Editing an antibody against a DUF4115 domain-containing protein

The target, a DUF4115 domain-containing protein from the Burkholderia cepacia complex: MAAGQSMIELKVKQDCWFSVRDKNGKELFSALVRAGETKQVAGDGPFKVTIGNKAGLDTVAFDGKPVDPAKYSAARGNVARFTLP

The starting antibody Fv: VH: EVQLVESGGGLVQPGGSLRLSCAASGFTSTLDIDVWVRQAPGKGLEWVAFILFDDDEKYYADTMKGRFTISRDNSKNTLYLQMNSLRAEDTAVYYCTRFPFGNPNEHVWGQGTLVTVSS VL: DIQMTQSPSSLSASVGDRVTITCSASSSVYEVYWYQQKPGKSPKPWIYRTDTLQSGVPSRFSGSGSGTDFTLTISSLQPEDFATYYCQHINVDSWTFGQGTKVEIK

Structure prediction before any mutation:
Amino acid sequence: MAAGQSMIELKVKQDCWFSVRDKNGKELFSALVRAGETKQVAGDGPFKVTIGNKAGLDTVAFDGKPVDPAKYSAARGNVARFTLP
Amino acid sequence: EVQLVESGGGLVQPGGSLRLSCAASGFTSTLDIDVWVRQAPGKGLEWVAFILFDDDEKYYADTMKGRFTISRDNSKNTLYLQMNSLRAEDTAVYYCTRFPFGNPNEHVWGQGTLVTVSS
Amino acid sequence: DIQMTQSPSSLSASVGDRVTITCSASSSVYEVYWYQQKPGKSPKPWIYRTDTLQSGVPSRFSGSGSGTDFTLTISSLQPEDFATYYCQHINVDSWTFGQGTKVEIK
């Protein structure tokens, strides 16, 4: 991980699609994270994050700190879209 | 085994409407994406619309701009495409496909249904 | 707005030839998908996640690439491989196909 980069960590209790784009729109990660796995993505923020099957989400952390669930727990649909930080 | 069968294609005049159906059997995982793709005669594949995970996450190609509506009836295992204000450039074979995001190796396509928009 | 551009648009080759098809994205993407389509038939999923063969796809096919540049390679072309091949990018809110590459018998 290069100096000055940030880290996003996703933990899931069900299979979830996890997609991360950096500030320039580069697709850093776009794939399924399997139930019980932890996925880490490093890059240059701010990030656009999408999580499909958000009901399966356990936790999201940014630079080691838990992300406020309000960023991804909106009631509409089973897809969460938010930015980090 | 998932099978997809499209129906509802046919000949229609410009400005008309058609409703396409895609009957699914052998339904698999909860992360499937239900998709319509079309192919004009002699041309490449063009994405039309899909439903992502649930009925509230529907997405359309810009070229369909408010004329087409994708929907799904889970009680019938059927995907629909309502096409309104049809134009000659909408002439194509319309395929439904189900992308099992959790297991792409089980990705399947229907055989297609032809829509012809002509006076 | 990702654009997928395939090269070449068509090619003629003989049985036994090594064939390479390229797919270029207008900006960096994580992975691409490939489809084979024969005339009058629906597309068949062929390669997923850039480099993994769909079940039943012969081992003479391979996929590779990263960033903006991806390839499909057939190591020794067979008669059944004459078809049109499409690359594709999948995003959470859109699908984008390349324009296709037609592989014809010489």

Binder residues are marked HC (heavy chain) or LC (light chain) and numbered sequentially along each chain. Unmarked residues belong to the target. All structures and binding effects here come from prediction, not measurement.

The site is a face of strands and neighbouring loops. LC CDR1 lies along Glu27, Phe29, Ser30 and Ala31, the two CDR3 loops meet at Trp17, and HC CDR2 covers Gly52, Val79 and Arg81. The starting design is the first running best.

1. What happens on changing LC tyrosine 30 to valine? The tyrosine makes a backbone hydrogen bond to Glu27 and rests against Phe29, Ser30 and Ala31. This mutant ranks lower. Its placement on the target is uncertain, but valine may be too small to replace the ring's packing.

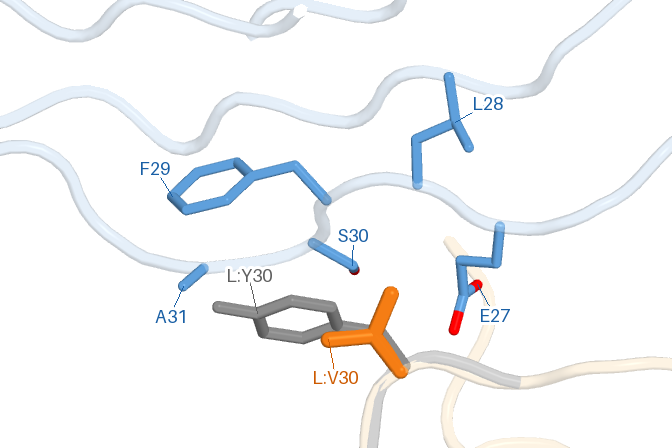
LC tyrosine 30 to valine, overlaid on the earlier pose near Glu27, Phe29 and Ser30, with the old side chain gray, the new one orange and target residues blue. In every panel, a dashed line is a polar contact in that particular model; the discussion ignores those that don't recur across predictions.

2. How does HC aspartate 54 to threonine fare? This CDR2 aspartate only grazes Gly77 and Asn78. Predicted affinity is essentially unchanged, and the running best stays. Threonine brushes Asn78, while HC Glu57 loses its salt bridge to Arg81. So peripheral a position seems not to need its charge.

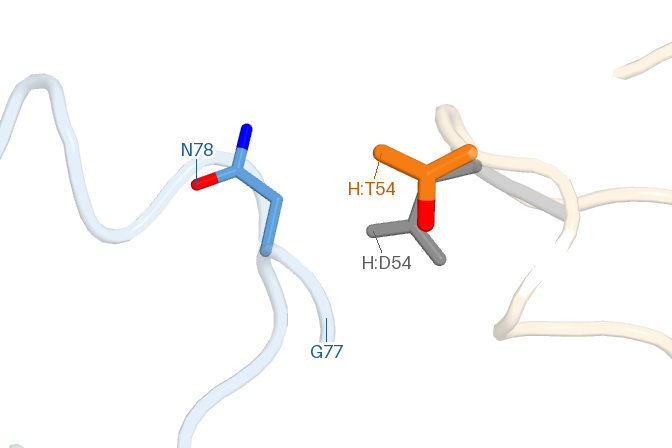
HC aspartate 54 to threonine, with Gly77 and Asn78.

3. What about LC tyrosine 30 to threonine, again replacing the ring that lies on Phe29, Ser30 and Ala31? Predicted affinity rises, and this becomes the running best. Threonine keeps the backbone bond to Glu27 and packs against Phe29 and Ser30. It adds hydrogen bonds to Glu27 and the Ser30 backbone, and HC Phe101 now reaches Asp15. Valine has nearly the same shape, so the hydroxyl probably makes the difference.

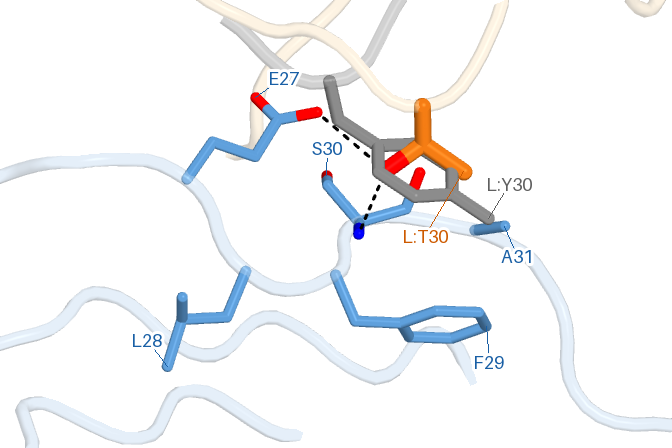
LC tyrosine 30 to threonine, with Glu27, Phe29, Ser30 and Ala31.

4. What follows from HC leucine 52 to tryptophan, at a CDR2 position that leans on Val79? The mutant ranks about level and is not kept. Tryptophan also contacts only Val79, while HC Phe53 leaves Gly52 and HC Glu57 leaves Val79. The ring apparently fits without adding useful contact.

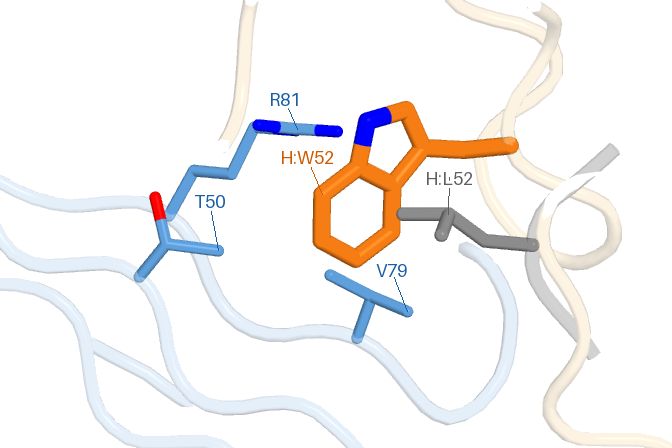
HC leucine 52 to tryptophan, with Thr50, Val79 and Arg81.

5. Does LC glutamine 54 to leucine matter? This CDR2 glutamine has no lasting contact with the target. Predicted affinity holds roughly steady, so the edit is dropped. Leucine is no more engaged, which likely explains the result.

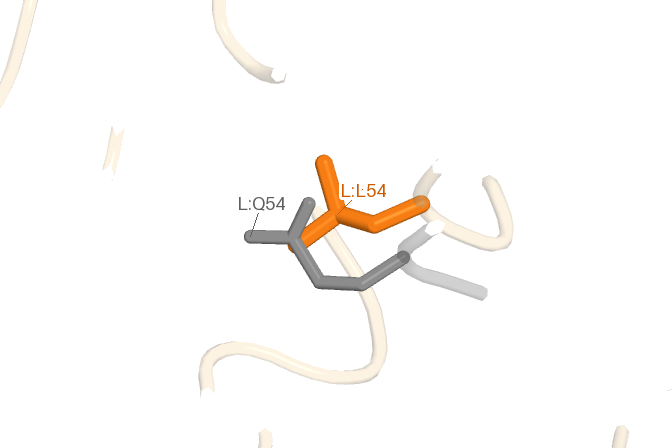
LC glutamine 54 to leucine, with no target residue near enough to draw.

6. What does LC histidine 89 to tyrosine do? From CDR3, the histidine hydrogen-bonds to Glu27. The edit is predicted to destabilize the complex. Tyrosine keeps that bond and also packs on Glu27, but HC Phe101 loses Asp15. The longer side chain may shift the fit, though the contacts give no clear cause.

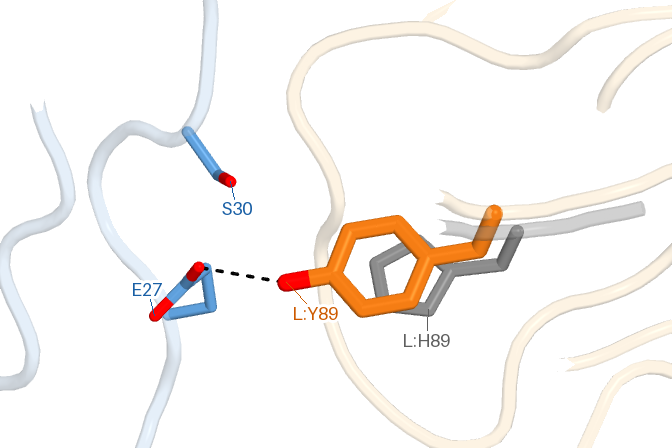
LC histidine 89 to tyrosine, with Glu27 and Ser30.

7. How does LC threonine 30 to asparagine compare, given threonine's hydrogen bonds to Glu27 and Ser30? Predicted affinity falls. Asparagine retains only the packing on Phe29. Elsewhere, LC Val92 leaves Ser19 and HC Phe53 gains Asn78. Polarity alone seems insufficient, perhaps because the amide has the wrong reach.

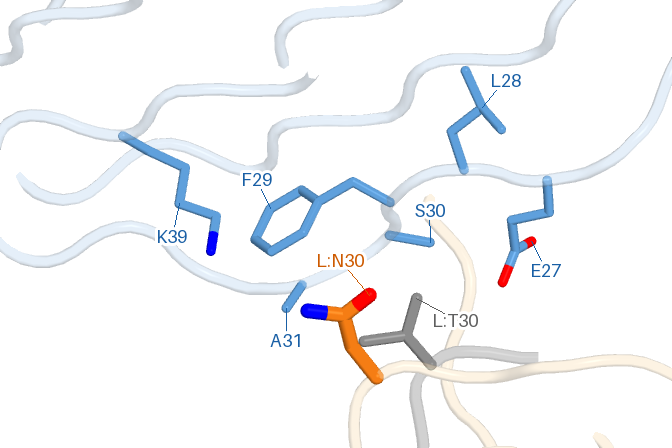
LC threonine 30 to asparagine, with Glu27, Phe29 and Ser30.

8. And LC threonine 30 to alanine, which removes the hydroxyl facing Glu27 and Ser30? The result is a predicted loss. Alanine touches only Phe29, and contacts elsewhere reshuffle, with LC Arg49 gaining Leu32 and HC Phe101 trading Asp15 for Asn53. The missing hydrogen bonds are the likely cost.

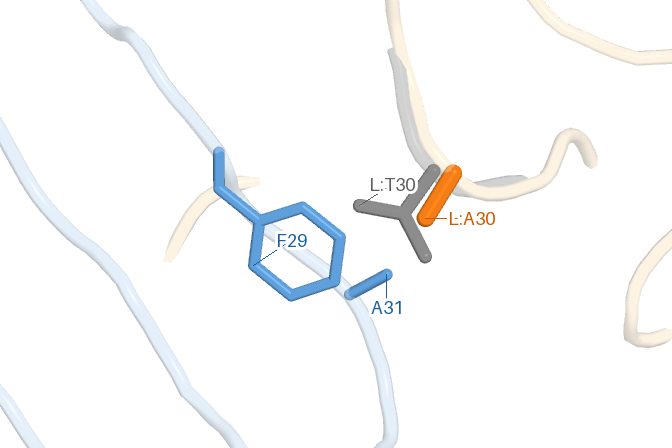
LC threonine 30 to alanine, with the old binder overlaid on the new pose beside Phe29 and Ala31.

9. What comes of LC valine 29 to arginine, where the CDR1 valine just skims Glu27? Predicted affinity decreases. Arginine forms a salt bridge with Glu27, but LC Thr30 loses a hydrogen bond to that same residue and HC Phe101 loses Asp15. The new charge pair may displace a more valuable interaction.

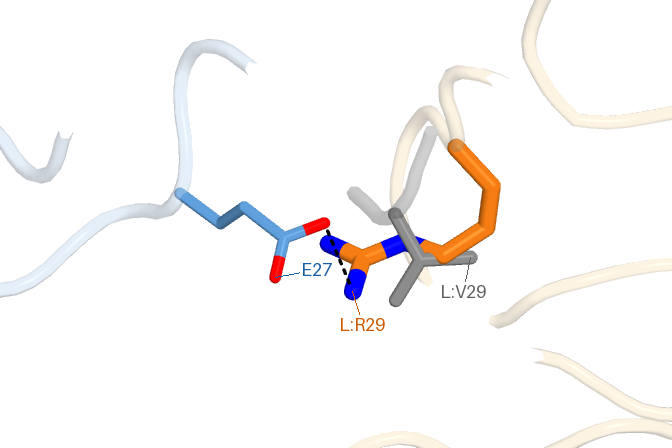
LC valine 29 to arginine, with Glu27.

10. What is the joint effect of HC phenylalanine 53 to histidine, HC glutamate 57 to arginine, HC tyrosine 59 to proline and LC threonine 30 to proline? HC Phe53 packs on Gly52 and Val79, HC Glu57 and HC Tyr59 hold Arg81, and LC Thr30 bonds to Glu27 and Ser30. The mutant ranks far lower. No reliable pose emerges, and no single edit can be blamed. Arginine could repel Arg81, and prolines constrain the backbone and lack its hydrogen-bond donor.

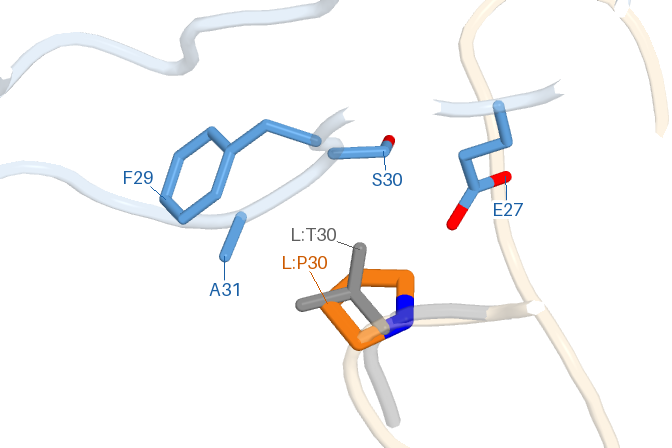
LC threonine 30 to proline, overlaid on the earlier pose near Glu27, Phe29 and Ser30.

11. Where does LC threonine 30 to aspartate land, replacing a partner of Glu27, Phe29 and Ser30? It ranks lower. Aspartate keeps the Phe29 packing and the bond to the Ser30 backbone, but loses both bonds to Glu27. Two neighbouring negative charges probably repel.

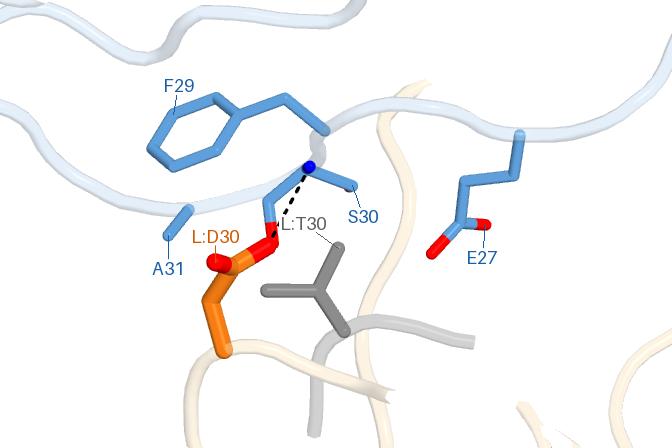
LC threonine 30 to aspartate, with Glu27, Phe29 and Ser30.

12. How about HC aspartate 56 to serine? This CDR2 aspartate forms a salt bridge with Arg76, packs on Gly77 and hydrogen-bonds to the backbones of Gly77 and Asn78. Predicted affinity falls. Serine merely brushes Val79, and HC Phe101 loses Asp15. A short, neutral side chain seems unable to hold this target loop.

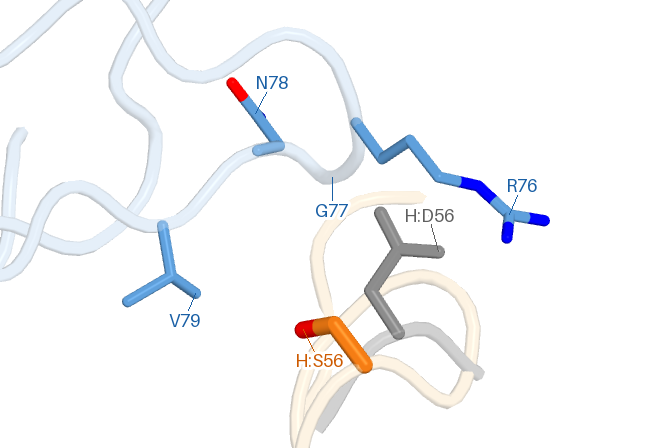
HC aspartate 56 to serine, with Arg76, Gly77, Asn78 and Val79.

13. What does LC threonine 30 to lysine bring, at the position bonded to Glu27 and Ser30? It brings a large predicted loss. The model cannot place this mutant with confidence. Although its charge complements Glu27, lysine may be too long and flexible to reproduce threonine's close bonds.

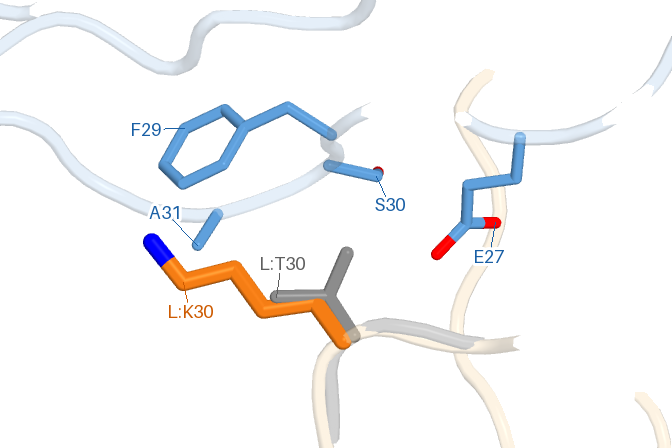
LC threonine 30 to lysine, overlaid on the earlier pose near Glu27, Phe29 and Ser30.

14. What changes with LC isoleucine 90 to phenylalanine, where the CDR3 isoleucine sits against Trp17? Predicted affinity increases sharply, giving a new running best. Phenylalanine also packs on Trp17, now joined by HC Phe53, while HC Asp55 meets Val79 and HC Glu57 packs on Arg81. An aromatic ring probably covers the broad indole better and helps seat both chains.

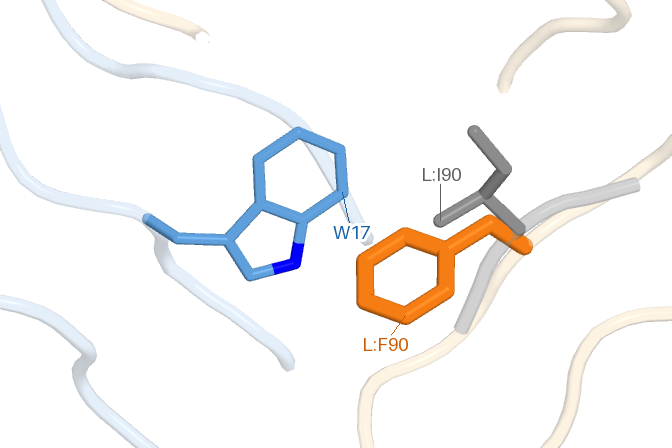
LC isoleucine 90 to phenylalanine, with Trp17.

15. How do HC leucine 52 to tryptophan, HC phenylalanine 101 to leucine, LC valine 32 to isoleucine and LC aspartate 51 to serine fare together? HC Leu52 touches Val79, HC Phe101 touches Trp17 and Leu32, and neither LC residue makes steady contact. The set is predicted to stabilize the complex, and all four edits are kept. HC Trp52 spans Thr50, Val79 and Arg81, HC Leu101 retains only Trp17, and both LC positions remain out of contact. HC Leu31 takes over Gly52 from HC Phe53, which also leaves Trp17, and HC Asp55 gains a backbone bond to Arg76. Broader packing may help, but credit cannot be assigned, especially as the tryptophan alone made no difference earlier.

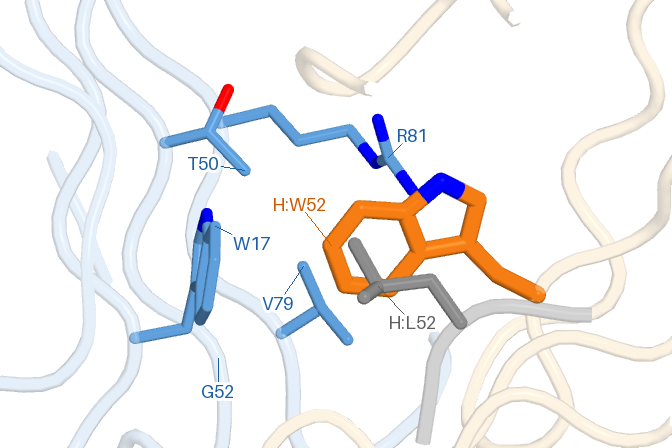
HC leucine 52 to tryptophan, with Trp17, Thr50, Val79 and Arg81.

This last mutant is the overall best and ranks far higher than the start, with a confidently predicted interface. It carries HC Trp52, HC Leu101, LC Thr30, LC Ile32, LC Ser51 and LC Phe90.

Its sequence: VH: EVQLVESGGGLVQPGGSLRLSCAASGFTSTLDIDVWVRQAPGKGLEWVAFIWFDDDEKYYADTMKGRFTISRDNSKNTLYLQMNSLRAEDTAVYYCTRFPLGNPNEHVWGQGTLVTVSS VL: DIQMTQSPSSLSASVGDRVTITCSASSSVTEIYWYQQKPGKSPKPWIYRTSTLQSGVPSRFSGSGSGTDFTLTISSLQPEDFATYYCQHFNVDSWTFGQGTKVEIK

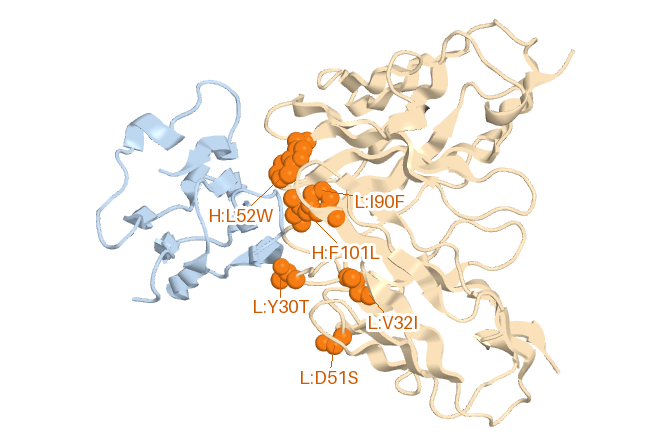
The final complex, with the target pale blue, the binder pale orange and side chains that differ from the start as orange spheres.

What does this target want from a binder? The predictions favor an aromatic ring at LC 90 against Trp17, with a hydrophobic neighbour at HC 101. Along Glu27, Phe29 and Ser30, they favor threonine's compact, hydroxyl-bearing side chain at LC 30, supported by LC His89. In the final model, LC Asn91 adds hydrogen bonds to Ser19, Glu27 and Ser30, and LC Asp93 pairs with Arg21, though neither is varied here.

Facing Arg76 and Arg81, the models favor an acidic HC CDR2. HC Asp56 is worth keeping, although the final salt bridges come from HC Asp55 and HC Glu57. HC Tyr59 also bonds to Arg81, and either leucine or tryptophan at HC 52 covers Val79.

The predictions argue against valine, alanine, asparagine or a charge at LC 30, arginine at LC 29 and tyrosine at LC 89. Around Glu27, preserving well-placed hydrogen bonds appears to count for more than adding an opposite charge.